Side-chain substitutions in an antibody Fv against a bacterial DUF1653 protein

The target was a bacterial DUF1653 domain-containing protein: MKVKKGIYKHFKGHTYKVIGIGRHSESLEEFVVYINTEDENDIWLRPEKMFLENVTKDGETFPRFQFIKED

The starting design was an antibody Fv: VH: EVKLVESGPELKKPGETVKISCKASGFYSTSSNMNWVKQAPGKGLKWMGWINTKTGEATYADDFKGRFAFSLETSASTAYLQINNLKNEDTATYFCARDEKSDDPIMYWGQGTTLTVSS VL: DIVMTQAPATLSVTPGDRVSLSCRASQSVSNVLYWYQQKSHESPRLLLKYASTLLSGIPSRFSGSGSGSDFTLTINSVEPEDVGMYYCQNDYGVTLTFGGGTKLEIK

The predicted pose of the binder on its target:
Amino acid sequence: MKVKKGIYKHFKGHTYKVIGIGRHSESLEEFVVYINTEDENDIWLRPEKMFLENVTKDGETFPRFQFIKED
Amino acid sequence: EVKLVESGPELKKPGETVKISCKASGFYSTSSNMNWVKQAPGKGLKWMGWINTKTGEATYADDFKGRFAFSLETSASTAYLQINNLKNEDTATYFCARDEKSDDPIMYWGQGTTLTVSS
Amino acid sequence: DIVMTQAPATLSVTPGDRVSLSCRASQSVSNVLYWYQQKSHESPRLLLKYASTLLSGIPSRFSGSGSGSDFTLTINSVEPEDVGMYYCQNDYGVTLTFGGGTKLEIK
């Protein structure tokens, strides 16, 4: 699956901007690179698989990161 | 200095209401989640839920849907836990706890507020 | 909810012992597992994040291992000040859950 660049909402309510996919220079593992929309210096790397996973509460499923819009 | 300071001990009777405050100071980021954690006497830690400190959106653990309400007074950098219709089993120490920023792990804890509910 | 099970419930040791505390999750939490220490009459203190990452200021005798559903906190050489409760906590899903705790005490 592909991760689109743009604005996402994490299930805890924080808003992030995905700026691209990075590869670890030695393992080649792919990471989603995203930043906190309130602080451009708050940069995150998350394995692409985990970024795309859903979370579950009381049998209900929703995305860990909900795509909101393109930037 | 980064810290969370909770309101003092409370002694209540069943059926009453309590409102516990948690004042945050020294935090750089306003993007956070304030968590509430219950610890009954001699028992472990039980997560009650969290409130997003920017949006005011709250999530409650199943056992805390109903009589429990989280709120914010952003102008005072203060979060609140309100417990309505108090019961004896609400006797516990209540901690507020938060991340440094965003979705960081819970790292900062208040000193705890002891609530005693007895006839 | 993800159930976190800790063992043993109580661990009685002699200073200098190497000890291991177990934490098991009812489903995979990847590496999103944290360890807290709570000394008597104190608030919890974060020791390790993401299973194995030691927080600044925490003594190097503490270490963590595991991923998925089985995790271990190791204290390489127990000190008297390590007495207290130890809790694991998952932060993988919407609902954060703590284990029941392991009490560490000195014989």

In the starting model, the heavy chain lay against target H10, K12, H14 and Y16 and reached N36, E38 and D42. Light-chain CDR-L3 also met target K12, along with F11, M50, E53, V55, K57, F62 and R64. Residues are numbered sequentially along each chain, not by an antibody numbering scheme. All structures and binding effects described here were predicted by computer, and none was measured. Each mutant was built on the reference, the best design up to that point, and compared with it.

Heavy-chain Y28T with N33D, both in CDR-H1, left predicted binding about the same. Y28 had only grazed target D39, and threonine found no steady partner. D33 kept the hydrogen bond and packing with target H14 but lost the bond to the K12 backbone. Heavy-chain S29 and T30 replaced K54 as partners of target E38. The starting design remained the reference.

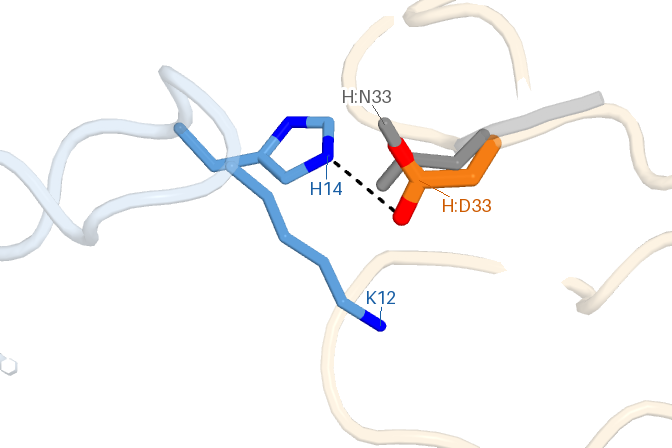
Heavy-chain N33D beside target K12 and H14, with the old side chain gray, the new one orange and target residues blue. The close-ups each come from a single predicted structure, whose polar contacts are dashed; only those that persist from model to model count as bonds in the text.

Heavy-chain S102P, in CDR-H3, came out behind in the prediction. The serine had hydrogen-bonded to target N36 and D42, and through its backbone to H14. Proline has neither a hydroxyl nor a backbone NH, which may have mattered in this arrangement, although the mutant could not be placed reliably.

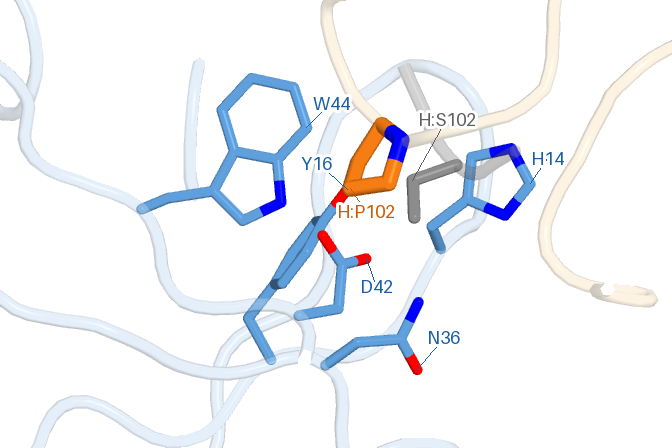
Heavy-chain S102P, overlaid on the earlier pose, with target H14, Y16, N36, D42 and W44.

Combining heavy-chain S32F with light-chain Y92Q was predicted to weaken binding. S32 had lain at the edge of target H14, while Y92 had rested against M50 and hydrogen-bonded to E53 and, by its backbone, R64. Added bulk at the first position or the missing ring at the second could have been responsible; the model was too uncertain to tell.

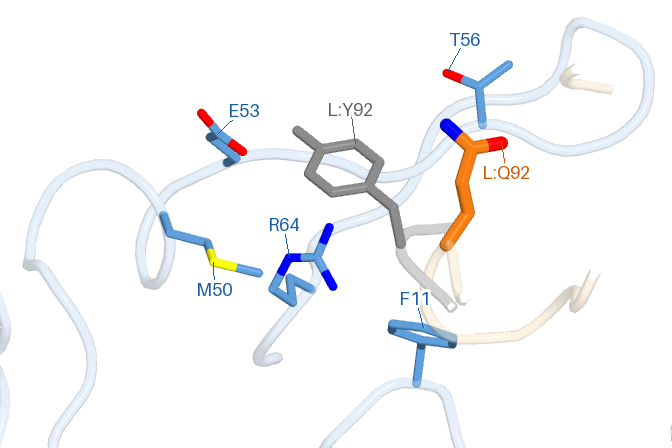
Light-chain Y92Q, overlaid on the earlier pose, with target F11, M50, E53, T56 and R64.

Light-chain Y50L, in CDR-L2, also fell behind in the prediction. The tyrosine had only brushed target W44, and the mutant had no dependable pose, so the contacts did not explain the loss.

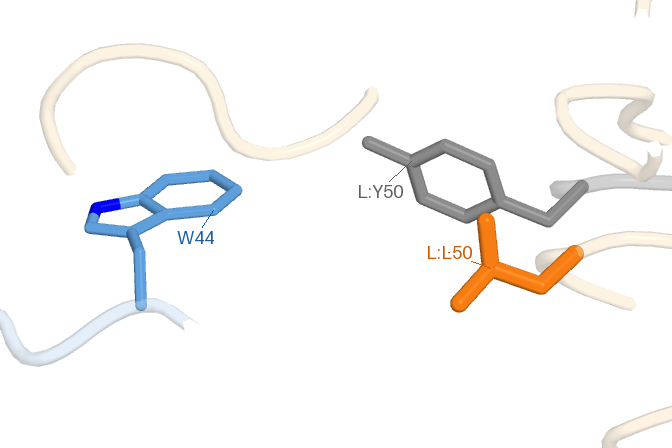
Light-chain Y50L near target W44.

Heavy-chain K54D with K101R made little difference to predicted binding, and the reference stayed. The Fv shifted on the target. Position 54 in CDR-H2 exchanged its salt bridge with target E38 for a hydrogen bond and packing with H14, leaving like charges close together. R101 lay against target Y34 and W44 instead of D42, and heavy-chain D103 paired with target R46. Gains and losses apparently balanced.

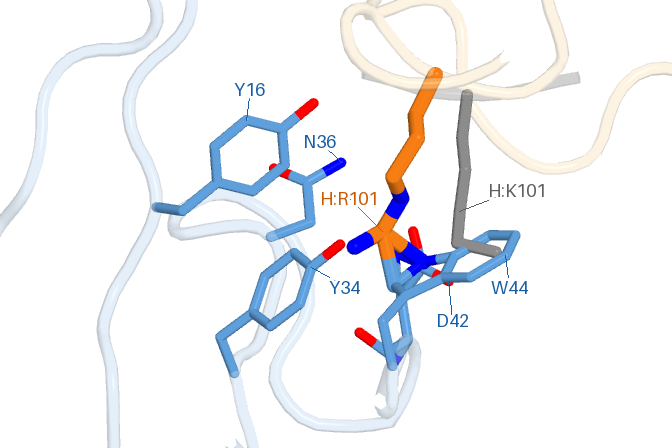
Heavy-chain K101R with target Y16, Y34, N36, D42 and W44, the old binder overlaid on the new pose.

The heavy-chain pair S31N and S102P came out behind in the prediction, with no trustworthy placement. It removed the serine that bonded to target H14 and the one that bonded to H14, N36 and D42. Proline alone had already fared poorly, and the asparagine did not rescue it.

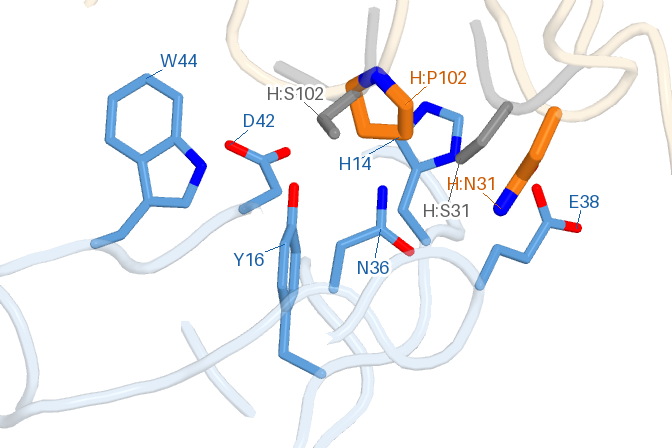
Heavy-chain S102P and S31N with target H14, Y16, N36, E38, D42 and W44.

With heavy-chain S31N and light-chain V32L, predicted binding was essentially unchanged. N31 lay against target H14 and bonded to it through the backbone, replacing the serine's bond. In CDR-L1, the longer leucine settled against target M50, which valine had scarcely reached. Heavy-chain K101 gained a salt bridge to target D39, while K54 lost its own to E38. Neither substitution was kept.

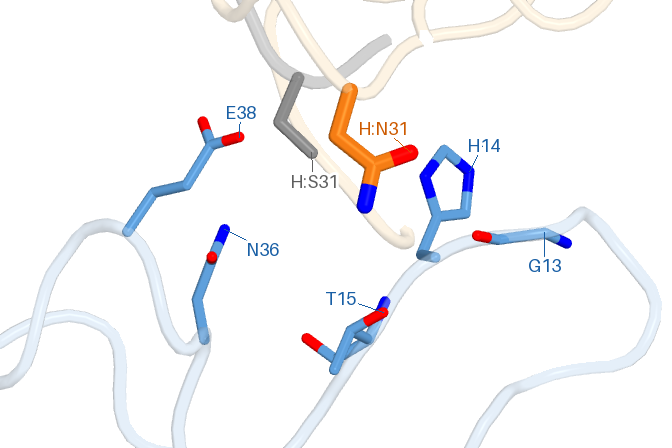
Heavy-chain S31N with target G13, H14, T15, N36 and E38.

Heavy-chain S31K with light-chain D91L was predicted to weaken binding greatly, and its pose was unresolved. S31 had bonded to target H14, and D91 had formed a salt bridge with target K12. Leucine cannot balance a lysine's charge, a plausible cause, but the long, charged K31 may also have contributed.

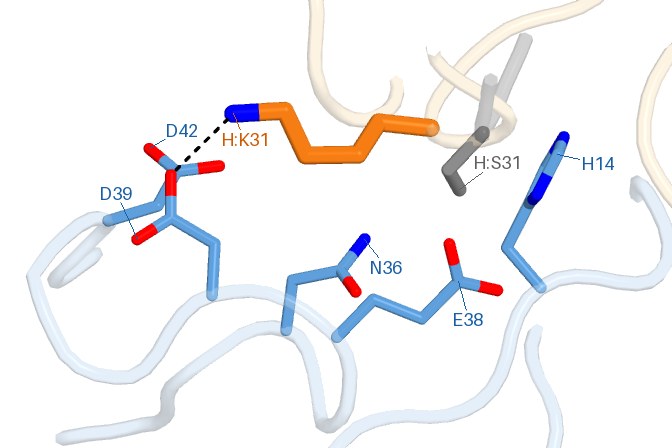
Heavy-chain S31K with target H14, N36, E38, D39 and D42.

On its own, heavy-chain N33D came out behind in the prediction and could not be placed with certainty. Asparagine had bonded to both target H14 and the K12 backbone, and aspartate lacks its hydrogen-donating amide. That probably carried a cost, although the same substitution had been tolerated alongside heavy-chain Y28T for reasons that remained unclear.

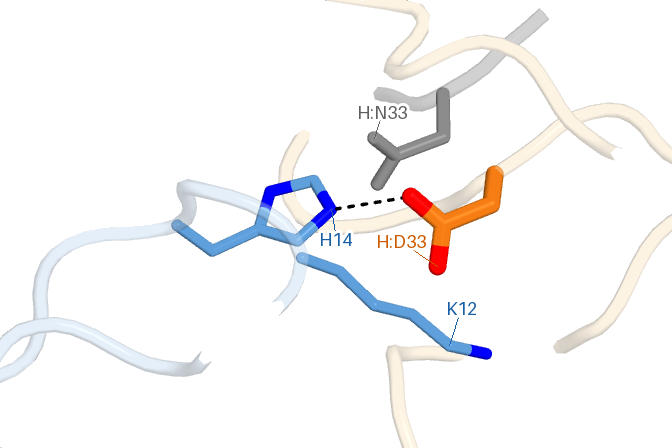
Heavy-chain N33D with target K12 and H14.

Heavy-chain D103A with light-chain Y92I fell far behind in the prediction, without a settled pose. D103 had hydrogen-bonded to target H10 and Y16, and Y92 had met M50, E53 and R64. Neither new side chain can form hydrogen bonds, so polar anchors may have been lost on both chains.

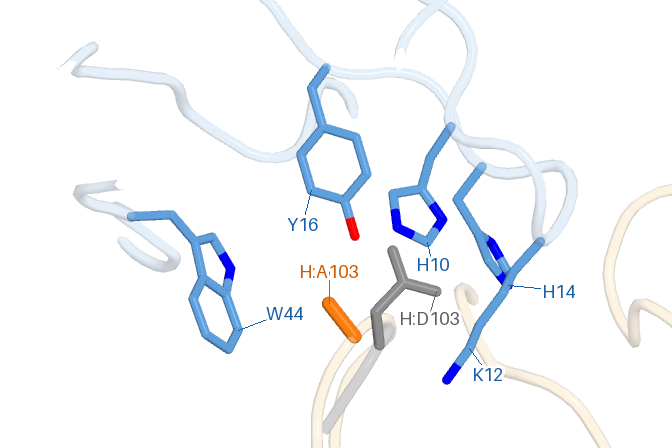
Heavy-chain D103A with target H10, K12, H14, Y16 and W44.

Heavy-chain N33G was predicted to weaken binding and left the pose in doubt. Glycine removed the side chain that had lain against target H14 and bonded to it and to the K12 backbone. Together with the aspartate result, this suggested a preference for the neutral amide.

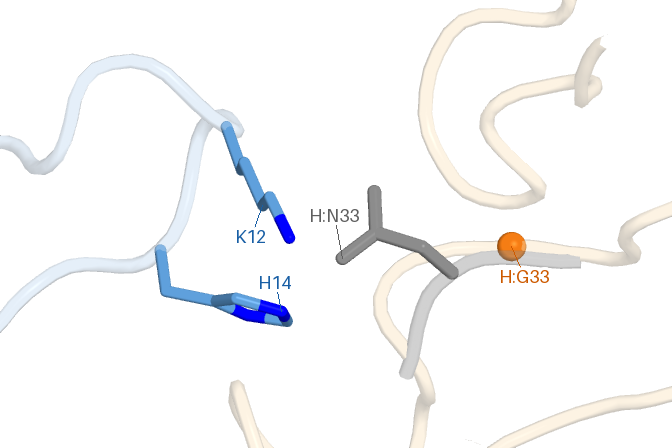
Heavy-chain N33G with target K12 and H14.

Heavy-chain D104N with light-chain D91E was predicted to weaken binding sharply, and no reliable pose emerged. D104 had made only glancing contact with target W44, while D91 had paired with target K12. Glutamate keeps the charge but reaches farther, so the salt bridge may have depended on length. The charge removed at position 104 could equally have mattered.

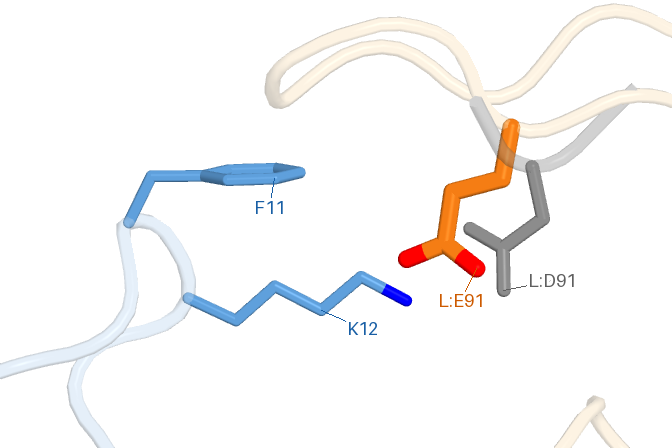
Light-chain D91E, overlaid on the earlier pose, with target F11 and K12.

Heavy-chain S102N came out behind in the prediction, again with an uncertain pose. Asparagine can form hydrogen bonds, but it perhaps fitted less easily than serine among target H14, N36 and D42.

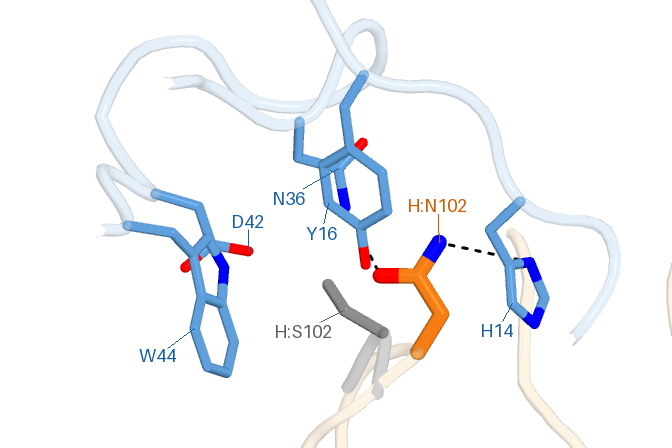
Heavy-chain S102N with target H14, Y16, N36, D42 and W44.

Light-chain T95D, in CDR-L3, was predicted to strengthen binding. Threonine had hardly touched target K57, whereas aspartate formed a salt bridge with it. The likely benefit was a complementary charge at a position with little to lose. On the heavy chain, S29 gained a bond to target E38, K101 a salt bridge to D39 and D103 packing on Y16, while K54 stopped packing against E38. This mutant became the reference.

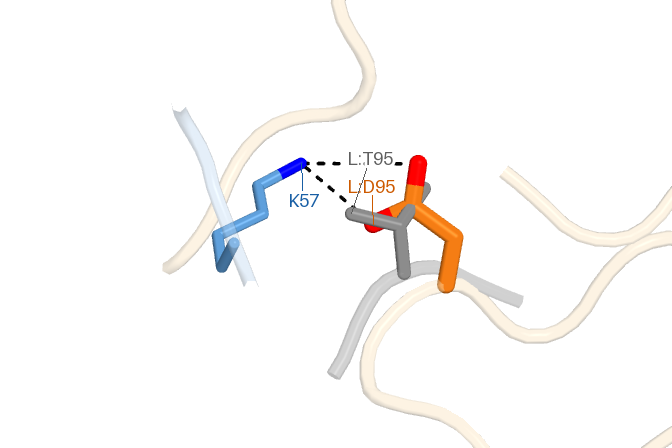
Light-chain T95D with target K57.

Heavy-chain D103W came out behind the new reference in the prediction. Tryptophan lay against target H10, W44, R46 and F65 and hydrogen-bonded to Y34, but aspartate's bonds to H10 and Y16 disappeared. So did the salt bridge between heavy-chain K101 and target D39. Broader packing apparently could not replace well-placed polar contacts.

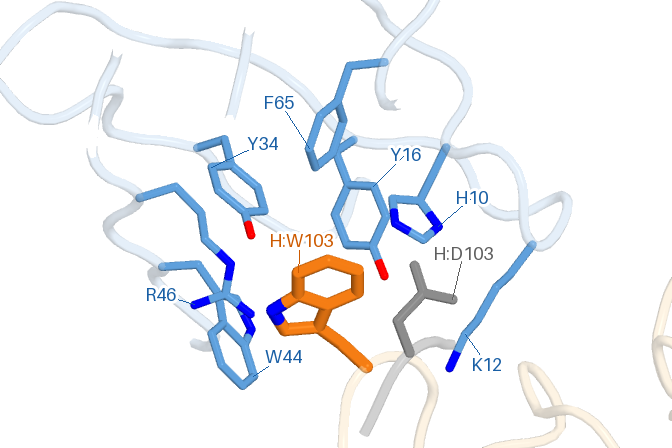
Heavy-chain D103W with target H10, K12, Y16, Y34, W44, R46 and F65.

Heavy-chain D104E with light-chain L96I ended about level in the prediction and was not kept. The longer glutamate reached target W44 but brought its negative charge close to target D42, possibly cancelling the benefit. Leucine had skimmed target K12, and isoleucine made no lasting contact.

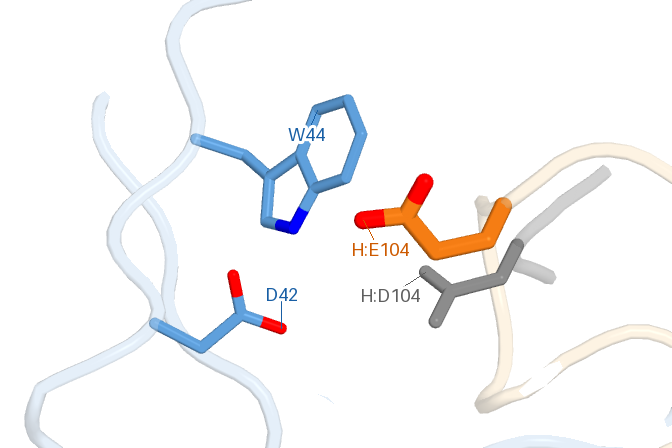
Heavy-chain D104E with target D42 and W44.

Heavy-chain S102P with light-chain V32W came out ahead in the prediction and became the reference, retaining light-chain T95D. Where valine had scarcely reached target M50, the large indole spread across M50, E53 and R64 and hydrogen-bonded to E53. Proline gave up serine's contacts with target H14 and N36 and rested against Y16. The Fv shifted, bringing heavy-chain K101 onto target W44 and D103 onto R46, while heavy-chain S29, S31 and N52 lost hydrogen bonds. The tryptophan may have favored a pose that suited proline, which had fared poorly before. However, V32W was never tested alone and the reference had changed since those mutants, so the credit could not be divided.

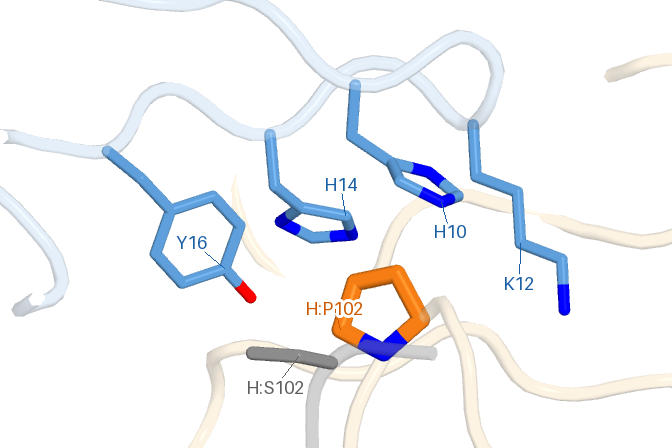
Heavy-chain S102P with target H10, K12, H14 and Y16, the old binder overlaid on the new pose.

Heavy-chain S31N with light-chain L96F was predicted to strengthen binding further, and both were kept. In the shifted pose, S31 had only skirted target H14, Y16 and N36. The longer asparagine lay against H14 and Y16 and hydrogen-bonded to both and to the T15 backbone. F96 covered target F11 and K12, where leucine had lacked steady contact, and heavy-chain T30 gained a bond to target N36. Either substitution could have helped. S31N had brought no gain in its earlier pairings, so any benefit probably depended on its surroundings.

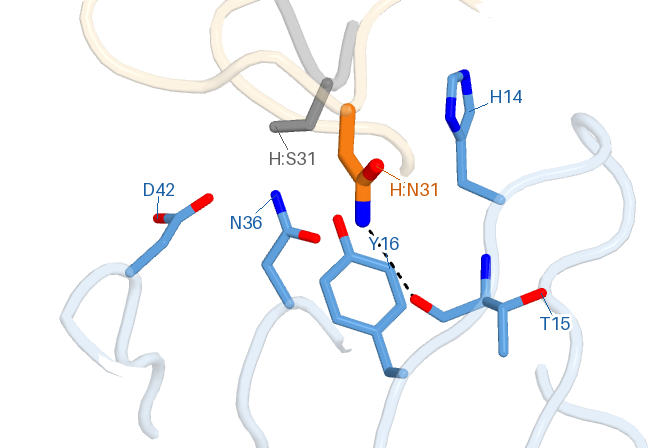
Heavy-chain S31N with target H14, T15, Y16, N36 and D42.

That mutant was the best design overall, far ahead of the start in the prediction and with a confidently modelled interface. It carried heavy-chain S31N and S102P and light-chain V32W, T95D and L96F: VH: EVKLVESGPELKKPGETVKISCKASGFYSTNSNMNWVKQAPGKGLKWMGWINTKTGEATYADDFKGRFAFSLETSASTAYLQINNLKNEDTATYFCARDEKPDDPIMYWGQGTTLTVSS VL: DIVMTQAPATLSVTPGDRVSLSCRASQSVSNWLYWYQQKSHESPRLLLKYASTLLSGIPSRFSGSGSGSDFTLTINSVEPEDVGMYYCQNDYGVDFTFGGGTKLEIK

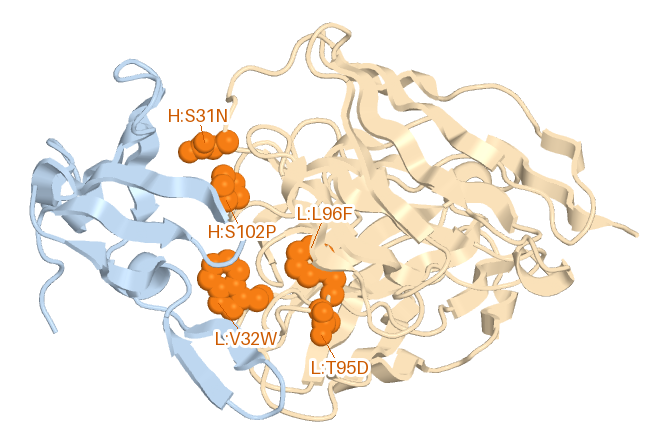
The final complex, with the target pale blue, the binder pale orange and side chains that differ from the start as orange spheres.

Around target H10, K12, H14 and Y16, the predictions favored compact polar side chains: asparagine at heavy-chain 33, aspartate at 103 and, in the final pose, asparagine at 31. They also favored acids facing the target's basic residues. Light-chain D95, the only improvement isolated by a single substitution, paired with target K57. In the final model, heavy-chain D99 paired with target K12, D103 with R46 and R64, and D104 with R46, while light-chain D91 had switched from K12 to R64.

Aromatic side chains appeared to suit the neighboring surfaces, with light-chain W32 over target M50, E53 and R64, and light-chain F96 and heavy-chain W50 against F11 and K12. Proline at heavy-chain 102 was favored only in designs that also carried light-chain W32 and D95.

The predictions argued against glycine or an unaccompanied aspartate substitution at heavy-chain 33, asparagine at 102, tryptophan at 103 and leucine at light-chain 50. Replacing light-chain D91 or Y92 was also disfavored, though only tested in pairs, and acids placed near target E38 or D42 brought no predicted gain. Overall, the models favored keeping the central hydrogen bonds and adding matching charge or aromatic surface where a side chain had fallen short of the target.